The surface that the binder covers on DNA gyrase subunit A, from Micrococcaceae, is built from helices and has two characters. Part of it is greasy, lined with leucine, isoleucine and methionine; the rest is charged, with many arginines and a few acids. The sequence used here may be only one domain of the protein.

Target sequence: MNHDERQLREELSILEALLQAMDRRGEVFQAIEDSEDVDEAIQRVGQLLGVGAIESRAVLDLQARRLTRDQRRKSAFRANELRSLLLNDL

Starting design, an 80-residue minibinder: PSMKEVFEEMLEEAERMENVEELKAYLDAYLDAFLDFLEEVENDEDISDDEIFEGAAAFVRGYLRMIRLIEELAEEEENQ

Here is the predicted structure of the unmutated complex.
Amino acid sequence: MNHDERQLREELSILEALLQAMDRRGEVFQAIEDSEDVDEAIQRVGQLLGVGAIESRAVLDLQARRLTRDQRRKSAFRANELRSLLLNDL
Amino acid sequence: PSMKEVFEEMLEEAERMENVEELKAYLDAYLDAFLDFLEEVENDEDISDDEIFEGAAAFVRGYLRMIRLIEELAEEEENQ
């Protein structure tokens, strides 16, 4: 198998893993929450989706960014809500 | 530009970076751009399956390349 064909297969495997993870977001989230560290999360997600470590890392990287973005949005919403309540009492 | 072009342009910029910490932060921005793309896909029923696939494929190619670049730069810093 030449290098270009191997590269393409790796890319397609990751893409398929990302698509599967989107269909099974609750299961993926739970596997990550059950893990004590990144290495355990990679193994659990890989077992869940039937994929290797690079695929699992891609899934984890995206889920971690999503959670960080959601936390920032949630914190901003809560701060704006409190600000609105305080200004209306003034 | 198309999302394929966006991810390809981001990869080109990443390939010019020589600092591991800078590239890791850029990977975060790259992941955020993909999440923005996915939100647009969910909200716009007129985006074709081909456009979705091409954007996602370009993202994955750049993701793999950036991971390898980070590994290469980290090894170079360790050996200096």

The binder meets this surface with its second and third helices. From helix 2, Leu31, Phe34, Leu35 and Leu38 reach target residues that include Leu62 and Met22, while Asp28, Asp32, Asp36 and Glu39 form salt bridges with target arginines Arg65, Arg69 and Arg73. From helix 3, Phe53, Phe59, Val60 and Leu64 cover a greasy area around target Ile14, Leu15, Leu18 and Ile54. Tyr63 sits against target Ala58 and Asp61, and Arg68 pairs with target Glu10.

Everything below is computed: a structure prediction model supplies both the poses and the interface score behind each outcome, and no assay has tested any of it. Each variant is compared with the parent sequence, meaning the best design so far.

Trial 1: Ala56Met

Position 56 lies on binder helix 3, between Phe53 and Phe59. In the parent sequence, the small Ala56 makes only slight contact with target Leu15. The mutation puts a long, flexible, apolar side chain there.

This variant is expected to be a stronger binder, and it becomes the new parent sequence. Met56 now rests against both Leu15 and Leu19 of the target. The likely reason is size: methionine covers greasy surface that alanine is too short to reach.

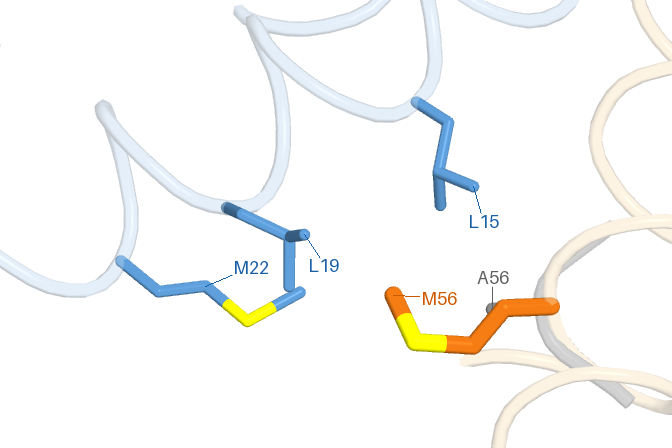
Close-up of Ala56Met, with the old side chain in gray, the new one in orange and target residues Leu15, Leu19 and Met22 in blue. Only one of the repeated predictions is pictured each time, with dashes for its possible hydrogen bonds; the text follows the consensus of the predictions, so the two can differ.

Trial 2: Ile67Arg

Ile67 is near the end of the helix 3 contact region, where it touches target Ile54 and Arg57. The mutation replaces an apolar side chain with a long, positively charged one.

The prediction hardly moves: the variant is expected to bind about as well as the parent sequence, which stays in place. Arg67 gains a salt bridge with target Asp61 but also sits close to Arg57, which carries the same charge, and contact with Ile54 disappears. A plausible reading is that the gain and the costs roughly cancel.

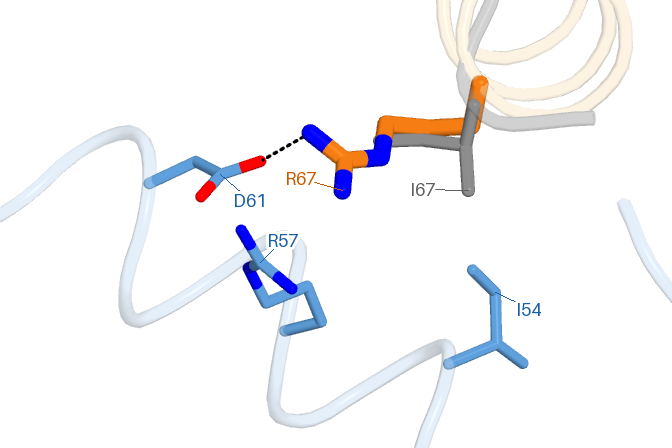
Close-up of Ile67Arg with target residues Ile54, Arg57 and Asp61.

Trial 3: Leu38Trp

Leu38, on helix 2, lies against target Met22. The mutation swaps it for tryptophan, which is also largely apolar but much bulkier and aromatic.

This mutation is expected to hurt badly, so the parent sequence is kept. Trp38 still touches Met22, so the local contact does not explain the loss. Changes appear farther away: binder Tyr63 loses its hydrogen bond to the backbone of target Ala58 and its contact with Asp61. Perhaps the extra bulk disturbs how the two proteins fit together.

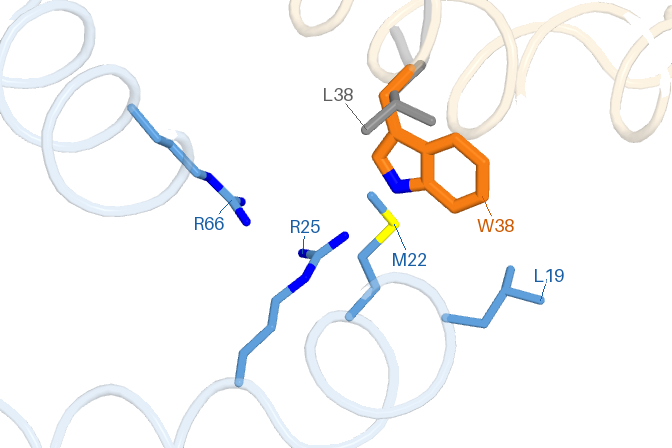
Close-up of Leu38Trp with target residues Leu19, Met22, Arg25 and Arg66.

Trial 4: Leu35Glu

Leu35 sits in the middle of the helix 2 contact region, touching target Leu62, Arg65, Arg66 and Arg69. The mutation brings a negative charge into a neighborhood rich in arginine.

The variant is expected to be a far weaker binder, and the parent sequence carries on. Glu35 does form a salt bridge with Arg66, and it keeps contact with Leu62 and Arg65, but it no longer reaches Arg69. Nearby, Asp28 loses its close contact with Arg65, and Asp32 loses both its contact with Arg69 and its backbone's hydrogen bond to that residue. The new charge pair probably does not repay the loss of an apolar side chain beside Leu62.

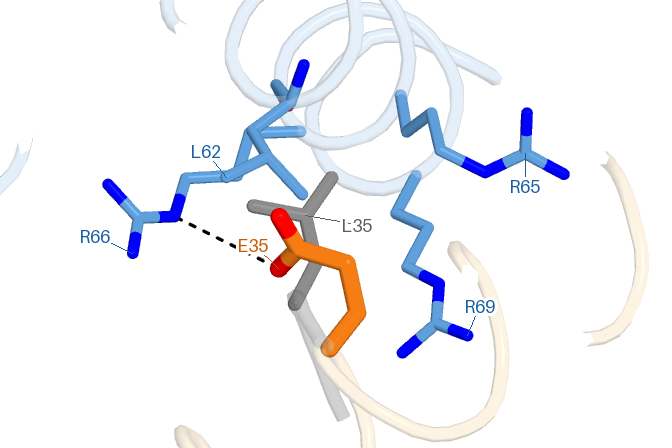
Close-up of Leu35Glu with target residues Leu62, Arg65, Arg66 and Arg69.

Trial 5: Arg68Ile

Arg68, late in helix 3, hydrogen-bonds to target Gln7 and forms a salt bridge with target Glu10. The mutation removes the charge and leaves a shorter, apolar side chain.

A large loss is predicted, and the parent sequence is unchanged. Ile68 has no lasting contact with the target. Other contacts fade too: Asp32 with Arg69, Leu35 with Leu62, and the hydrogen bond from Tyr63 to the backbone of Ala58. Isoleucine cannot pair with an acid, which likely accounts for part of the drop.

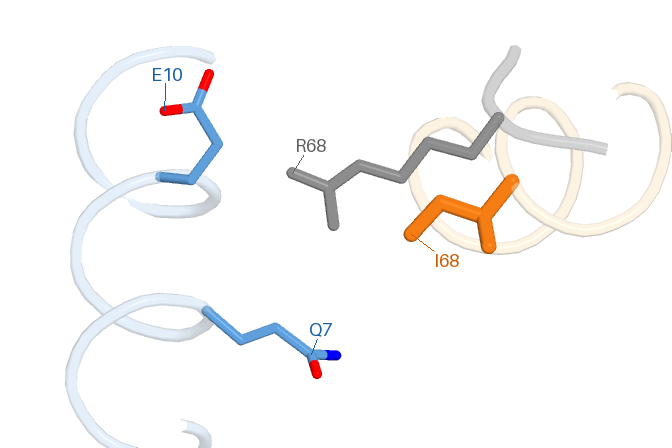
Close-up of Arg68Ile with target residues Gln7 and Glu10.

Trial 6: Val60Ala

Val60, on helix 3, touches target Glu11, Ile14 and Leu15. The mutation keeps the position apolar but trims the side chain.

The variant is expected to be a weaker binder, so it is not carried forward. Ala60 still meets Ile14 and Leu15 but loses Glu11. The simplest inference is that alanine is too small to cover this part of the target as well as valine does.

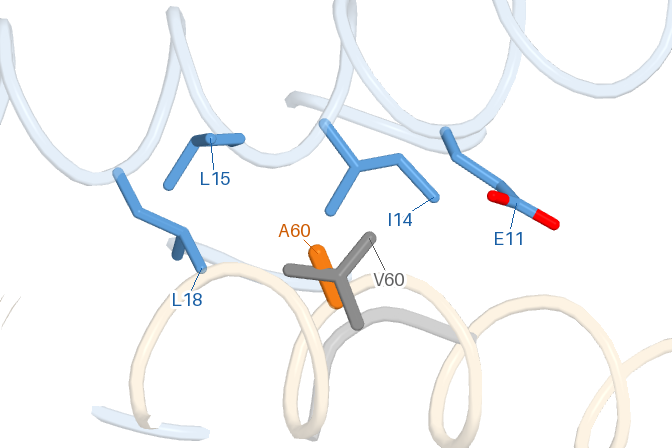
Close-up of Val60Ala with target residues Glu11, Ile14, Leu15 and Leu18.

Trial 7: Tyr63Thr

Tyr63, on helix 3, does several jobs at once. It lies against target Ala58 and Asp61, and it hydrogen-bonds to both Asp61 and the backbone of Ala58. The mutation keeps a hydroxyl group but removes the aromatic ring.

This variant is expected to be a much weaker binder, and the parent sequence remains. The model does not place it on the target reliably, so there are no new contacts to interpret. Threonine is much smaller than tyrosine, and it probably cannot replace both the ring's contact and its reach.

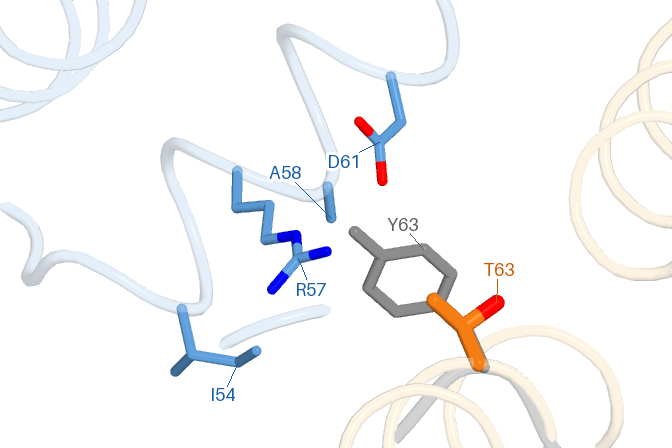
Close-up of Tyr63Thr, with the variant laid onto the parent's pose and target residues Ile54, Arg57, Ala58 and Asp61 shown.

Trial 8: Asp32Glu

Asp32, on helix 2, forms a salt bridge with target Arg65, lies against Arg65 and Arg69, and hydrogen-bonds to Arg69 through its own backbone. The mutation keeps the negative charge and lengthens the side chain.

Even this conservative mutation is expected to hurt, and the parent sequence stands. Glu32 forms salt bridges with both Arg65 and Arg69, and the backbone hydrogen bond survives. However, the closer contact with the two arginines is gone, as is that between Tyr63 and Asp61. Charge alone therefore does not explain the result; the shorter acid may simply fit better here.

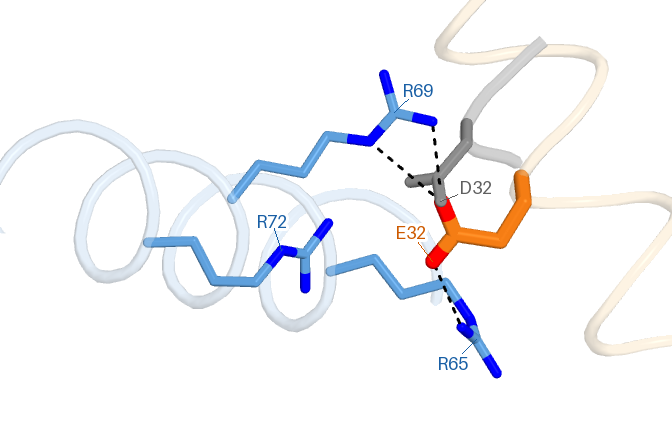
Close-up of Asp32Glu with target residues Arg65, Arg69 and Arg72.

Trial 9: Leu31Met

Leu31, on helix 2, touches target Asp61, Leu62 and Arg65. The mutation exchanges a branched apolar side chain for a longer, more flexible one.

The predicted loss is large, and Leu31 stays in the parent sequence. Met31 keeps Asp61 and Leu62 but gives up Arg65. Elsewhere, Asp32 loses contact with Arg69, Leu35 loses Arg66, and Tyr63 loses its hydrogen bond to the backbone of Ala58. Since both side chains are apolar, shape is the likelier issue, though so small a swap does not obviously explain so large an effect.

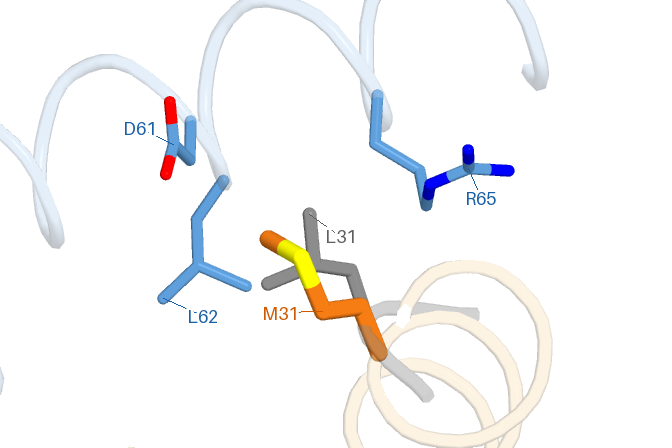
Close-up of Leu31Met with target residues Asp61, Leu62 and Arg65.

Trial 10: Glu42Met

Glu42 lies toward the end of helix 2, where it forms a salt bridge with target Arg25. The mutation replaces the acid with an uncharged, apolar side chain.

The variant is expected to be a weaker binder and is set aside. Met42 finds no stable partner on the target. Losing the negative charge opposite Arg25 is the probable cause.

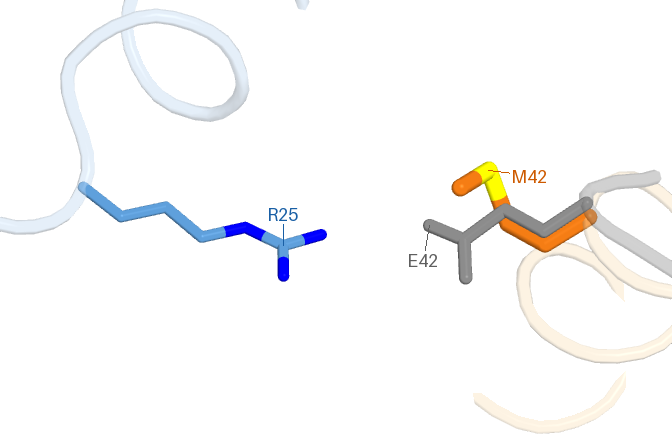
Close-up of Glu42Met with target residue Arg25.

Trial 11: Arg68His

This mutation returns to Arg68, which bonds to target Gln7 and Glu10. Histidine is shorter than arginine and carries a positive charge only part of the time.

The mutation is expected to hurt, though less severely than Arg68Ile, and the parent sequence keeps its arginine. His68 makes only a glancing contact with Glu10 and none with Gln7. Its shorter reach and weaker charge are the likely reasons.

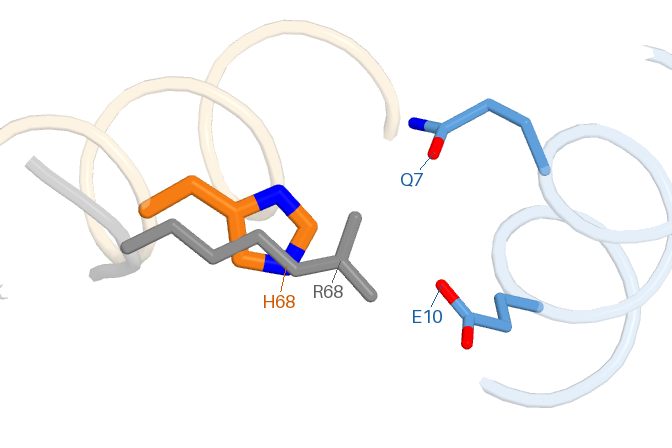
Close-up of Arg68His with target residues Gln7 and Glu10.

Trial 12: Leu35Phe

Position 35 is tested again. Leu35 touches target Leu62, Arg65, Arg66 and Arg69, and this time the replacement is apolar but larger and aromatic.

The variant is expected to be a far weaker binder, leaving the parent sequence as it was. The model gives no dependable placement, so its contacts cannot be read. Phenylalanine keeps the greasy character that glutamate lacks, which suggests that size matters here as well as polarity.

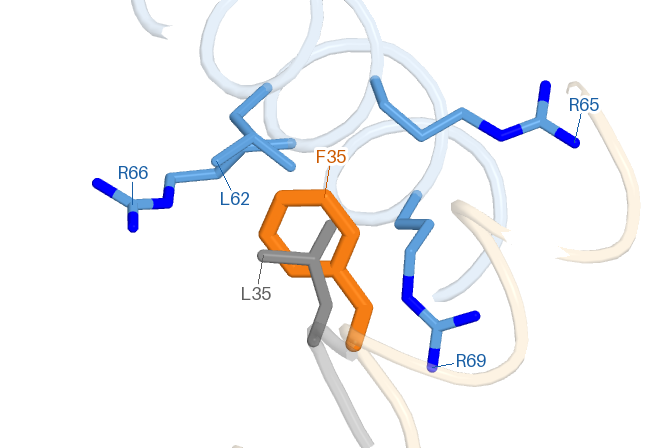
Close-up of Leu35Phe with target residues Leu62, Arg65, Arg66 and Arg69.

Trial 13: Arg68Gln

Arg68 is changed once more, now to glutamine, which is polar but uncharged. The side chain being replaced holds target Gln7 by a hydrogen bond and Glu10 by a salt bridge.

A steep loss is predicted, and Arg68 remains. Gln68 only grazes Gln7 and does not engage Glu10. Away from the site, Asp32 loses contact with Arg69, and Tyr63 loses its hydrogen bond to the backbone of Ala58. Polarity without a positive charge seems not to be enough.

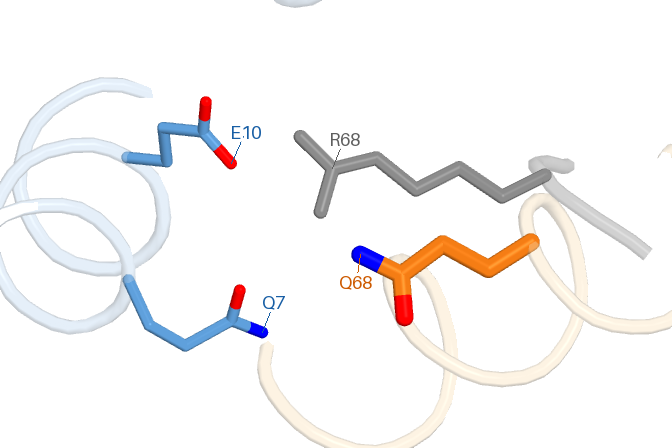
Close-up of Arg68Gln with target residues Gln7 and Glu10.

Trial 14: Met56Leu

Met56, which entered in the first trial, rests against target Leu15 and Leu19. The mutation keeps an apolar side chain but makes it shorter and branched.

The variant is expected to be a weaker binder than the parent sequence, which retains methionine. Leu56 still touches Leu15 but no longer Leu19, and Asp32 loses its contact with Arg69. Methionine's greater length probably helps it cover both leucines.

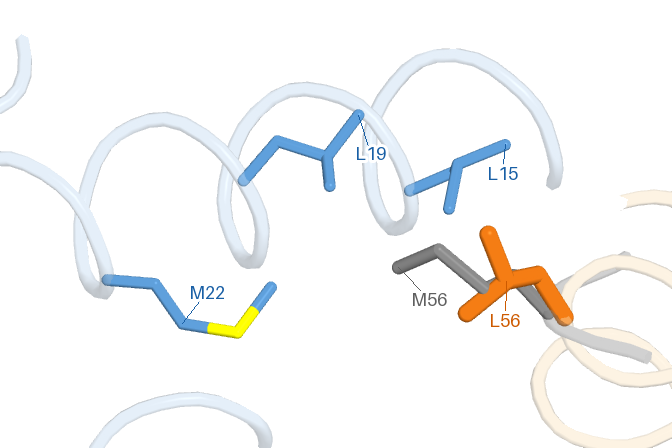
Close-up of Met56Leu with target residues Leu15, Leu19 and Met22.

Trial 15: Arg61Ile

Arg61, on helix 3, lies against target Glu11 and forms a salt bridge with it. The mutation substitutes an uncharged, apolar side chain.

This change is expected to hurt greatly, so it goes no further. Ile61 still touches Glu11, but the salt bridge is gone. Asp32 also loses contact with Arg69, and Tyr63 loses its hydrogen bond to the backbone of Ala58. The missing positive charge opposite Glu11 is a likely contributor.

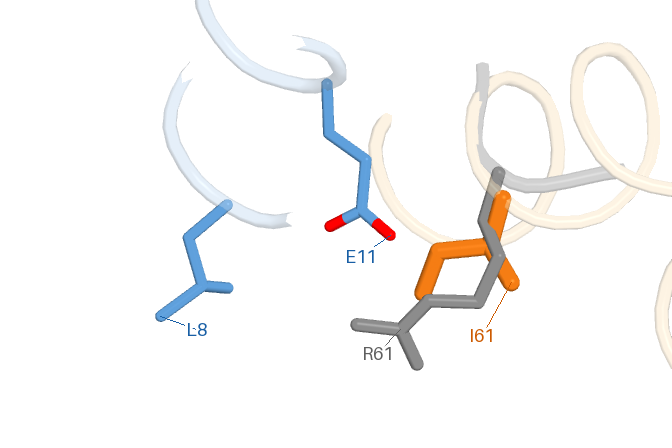
Close-up of Arg61Ile with target residues Leu8 and Glu11.

Trial 16: Ala57Leu

Ala57, on helix 3 beside Met56, has no lasting contact with the target. The mutation gives this position a larger apolar side chain.

The variant is expected to be a stronger binder, and it replaces the parent sequence. Leu57 makes light contact with target Glu11 and Leu12. The added apolar surface may help near Leu12, but such slight contacts do not fully explain the gain.

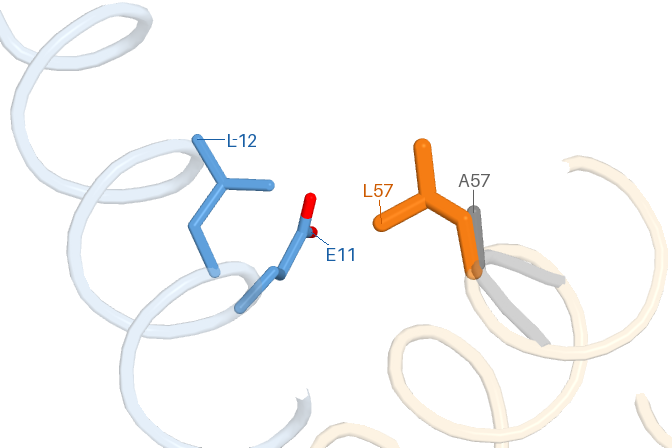
Close-up of Ala57Leu with target residues Glu11 and Leu12.

The best design overall

The best design carries Ala56Met and Ala57Leu together and is expected to be a much stronger binder than the starting design.

Final design: PSMKEVFEEMLEEAERMENVEELKAYLDAYLDAFLDFLEEVENDEDISDDEIFEGMLAFVRGYLRMIRLIEELAEEEENQ

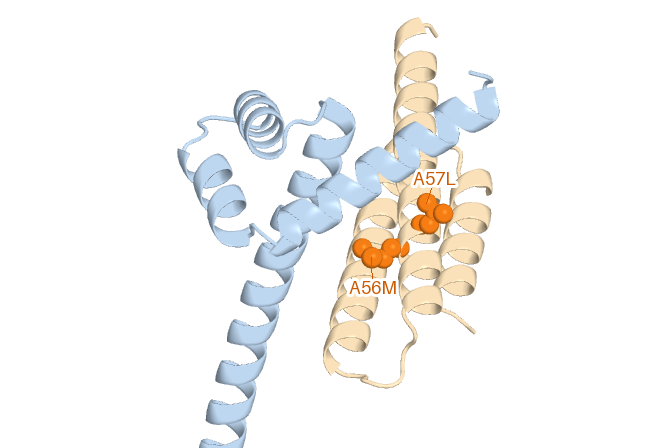
The whole final complex, with the target in pale blue, the binder in pale orange and the side chains that differ from the start, Met56 and Leu57, as orange spheres.

What this target wants from a binder

The predictions favor apolar side chains of the right size against the target's greasy surface. Leucine is preferred at binder position 31 over methionine, at 38 over tryptophan, and at 35 over both glutamate and phenylalanine. Valine does better than alanine at 60. At 56, methionine beats both alanine and leucine, and at 57 leucine beats alanine. Simply adding bulk is not a safe rule.

They also favor charges that answer the target's own. Asp32 faces arginines, and its length seems to matter as well as its charge. Arg61 suits Glu11, and Arg68 outperforms isoleucine, histidine and glutamine near Glu10. Glu42 is preferred to methionine near Arg25. The final model no longer shows a clear contact for Glu42 or Arg68, so their role there is less certain. Position 67 appears tolerant, accepting isoleucine or arginine about equally.

Tyr63 looks important for its combination of aromatic contact and hydrogen bonding, although threonine is the only replacement tried. Phe34, Phe53, Phe59, Leu64, Asp28, Asp36 and Glu39 also touch the target, but none is varied, so their importance is untested.

What to avoid, on these predictions, is trimming side chains that cover greasy surface, forcing larger rings into positions 35 and 38, or removing a charge that has an opposite partner. A new salt bridge is no guarantee of a gain, as Leu35Glu and Ile67Arg both show.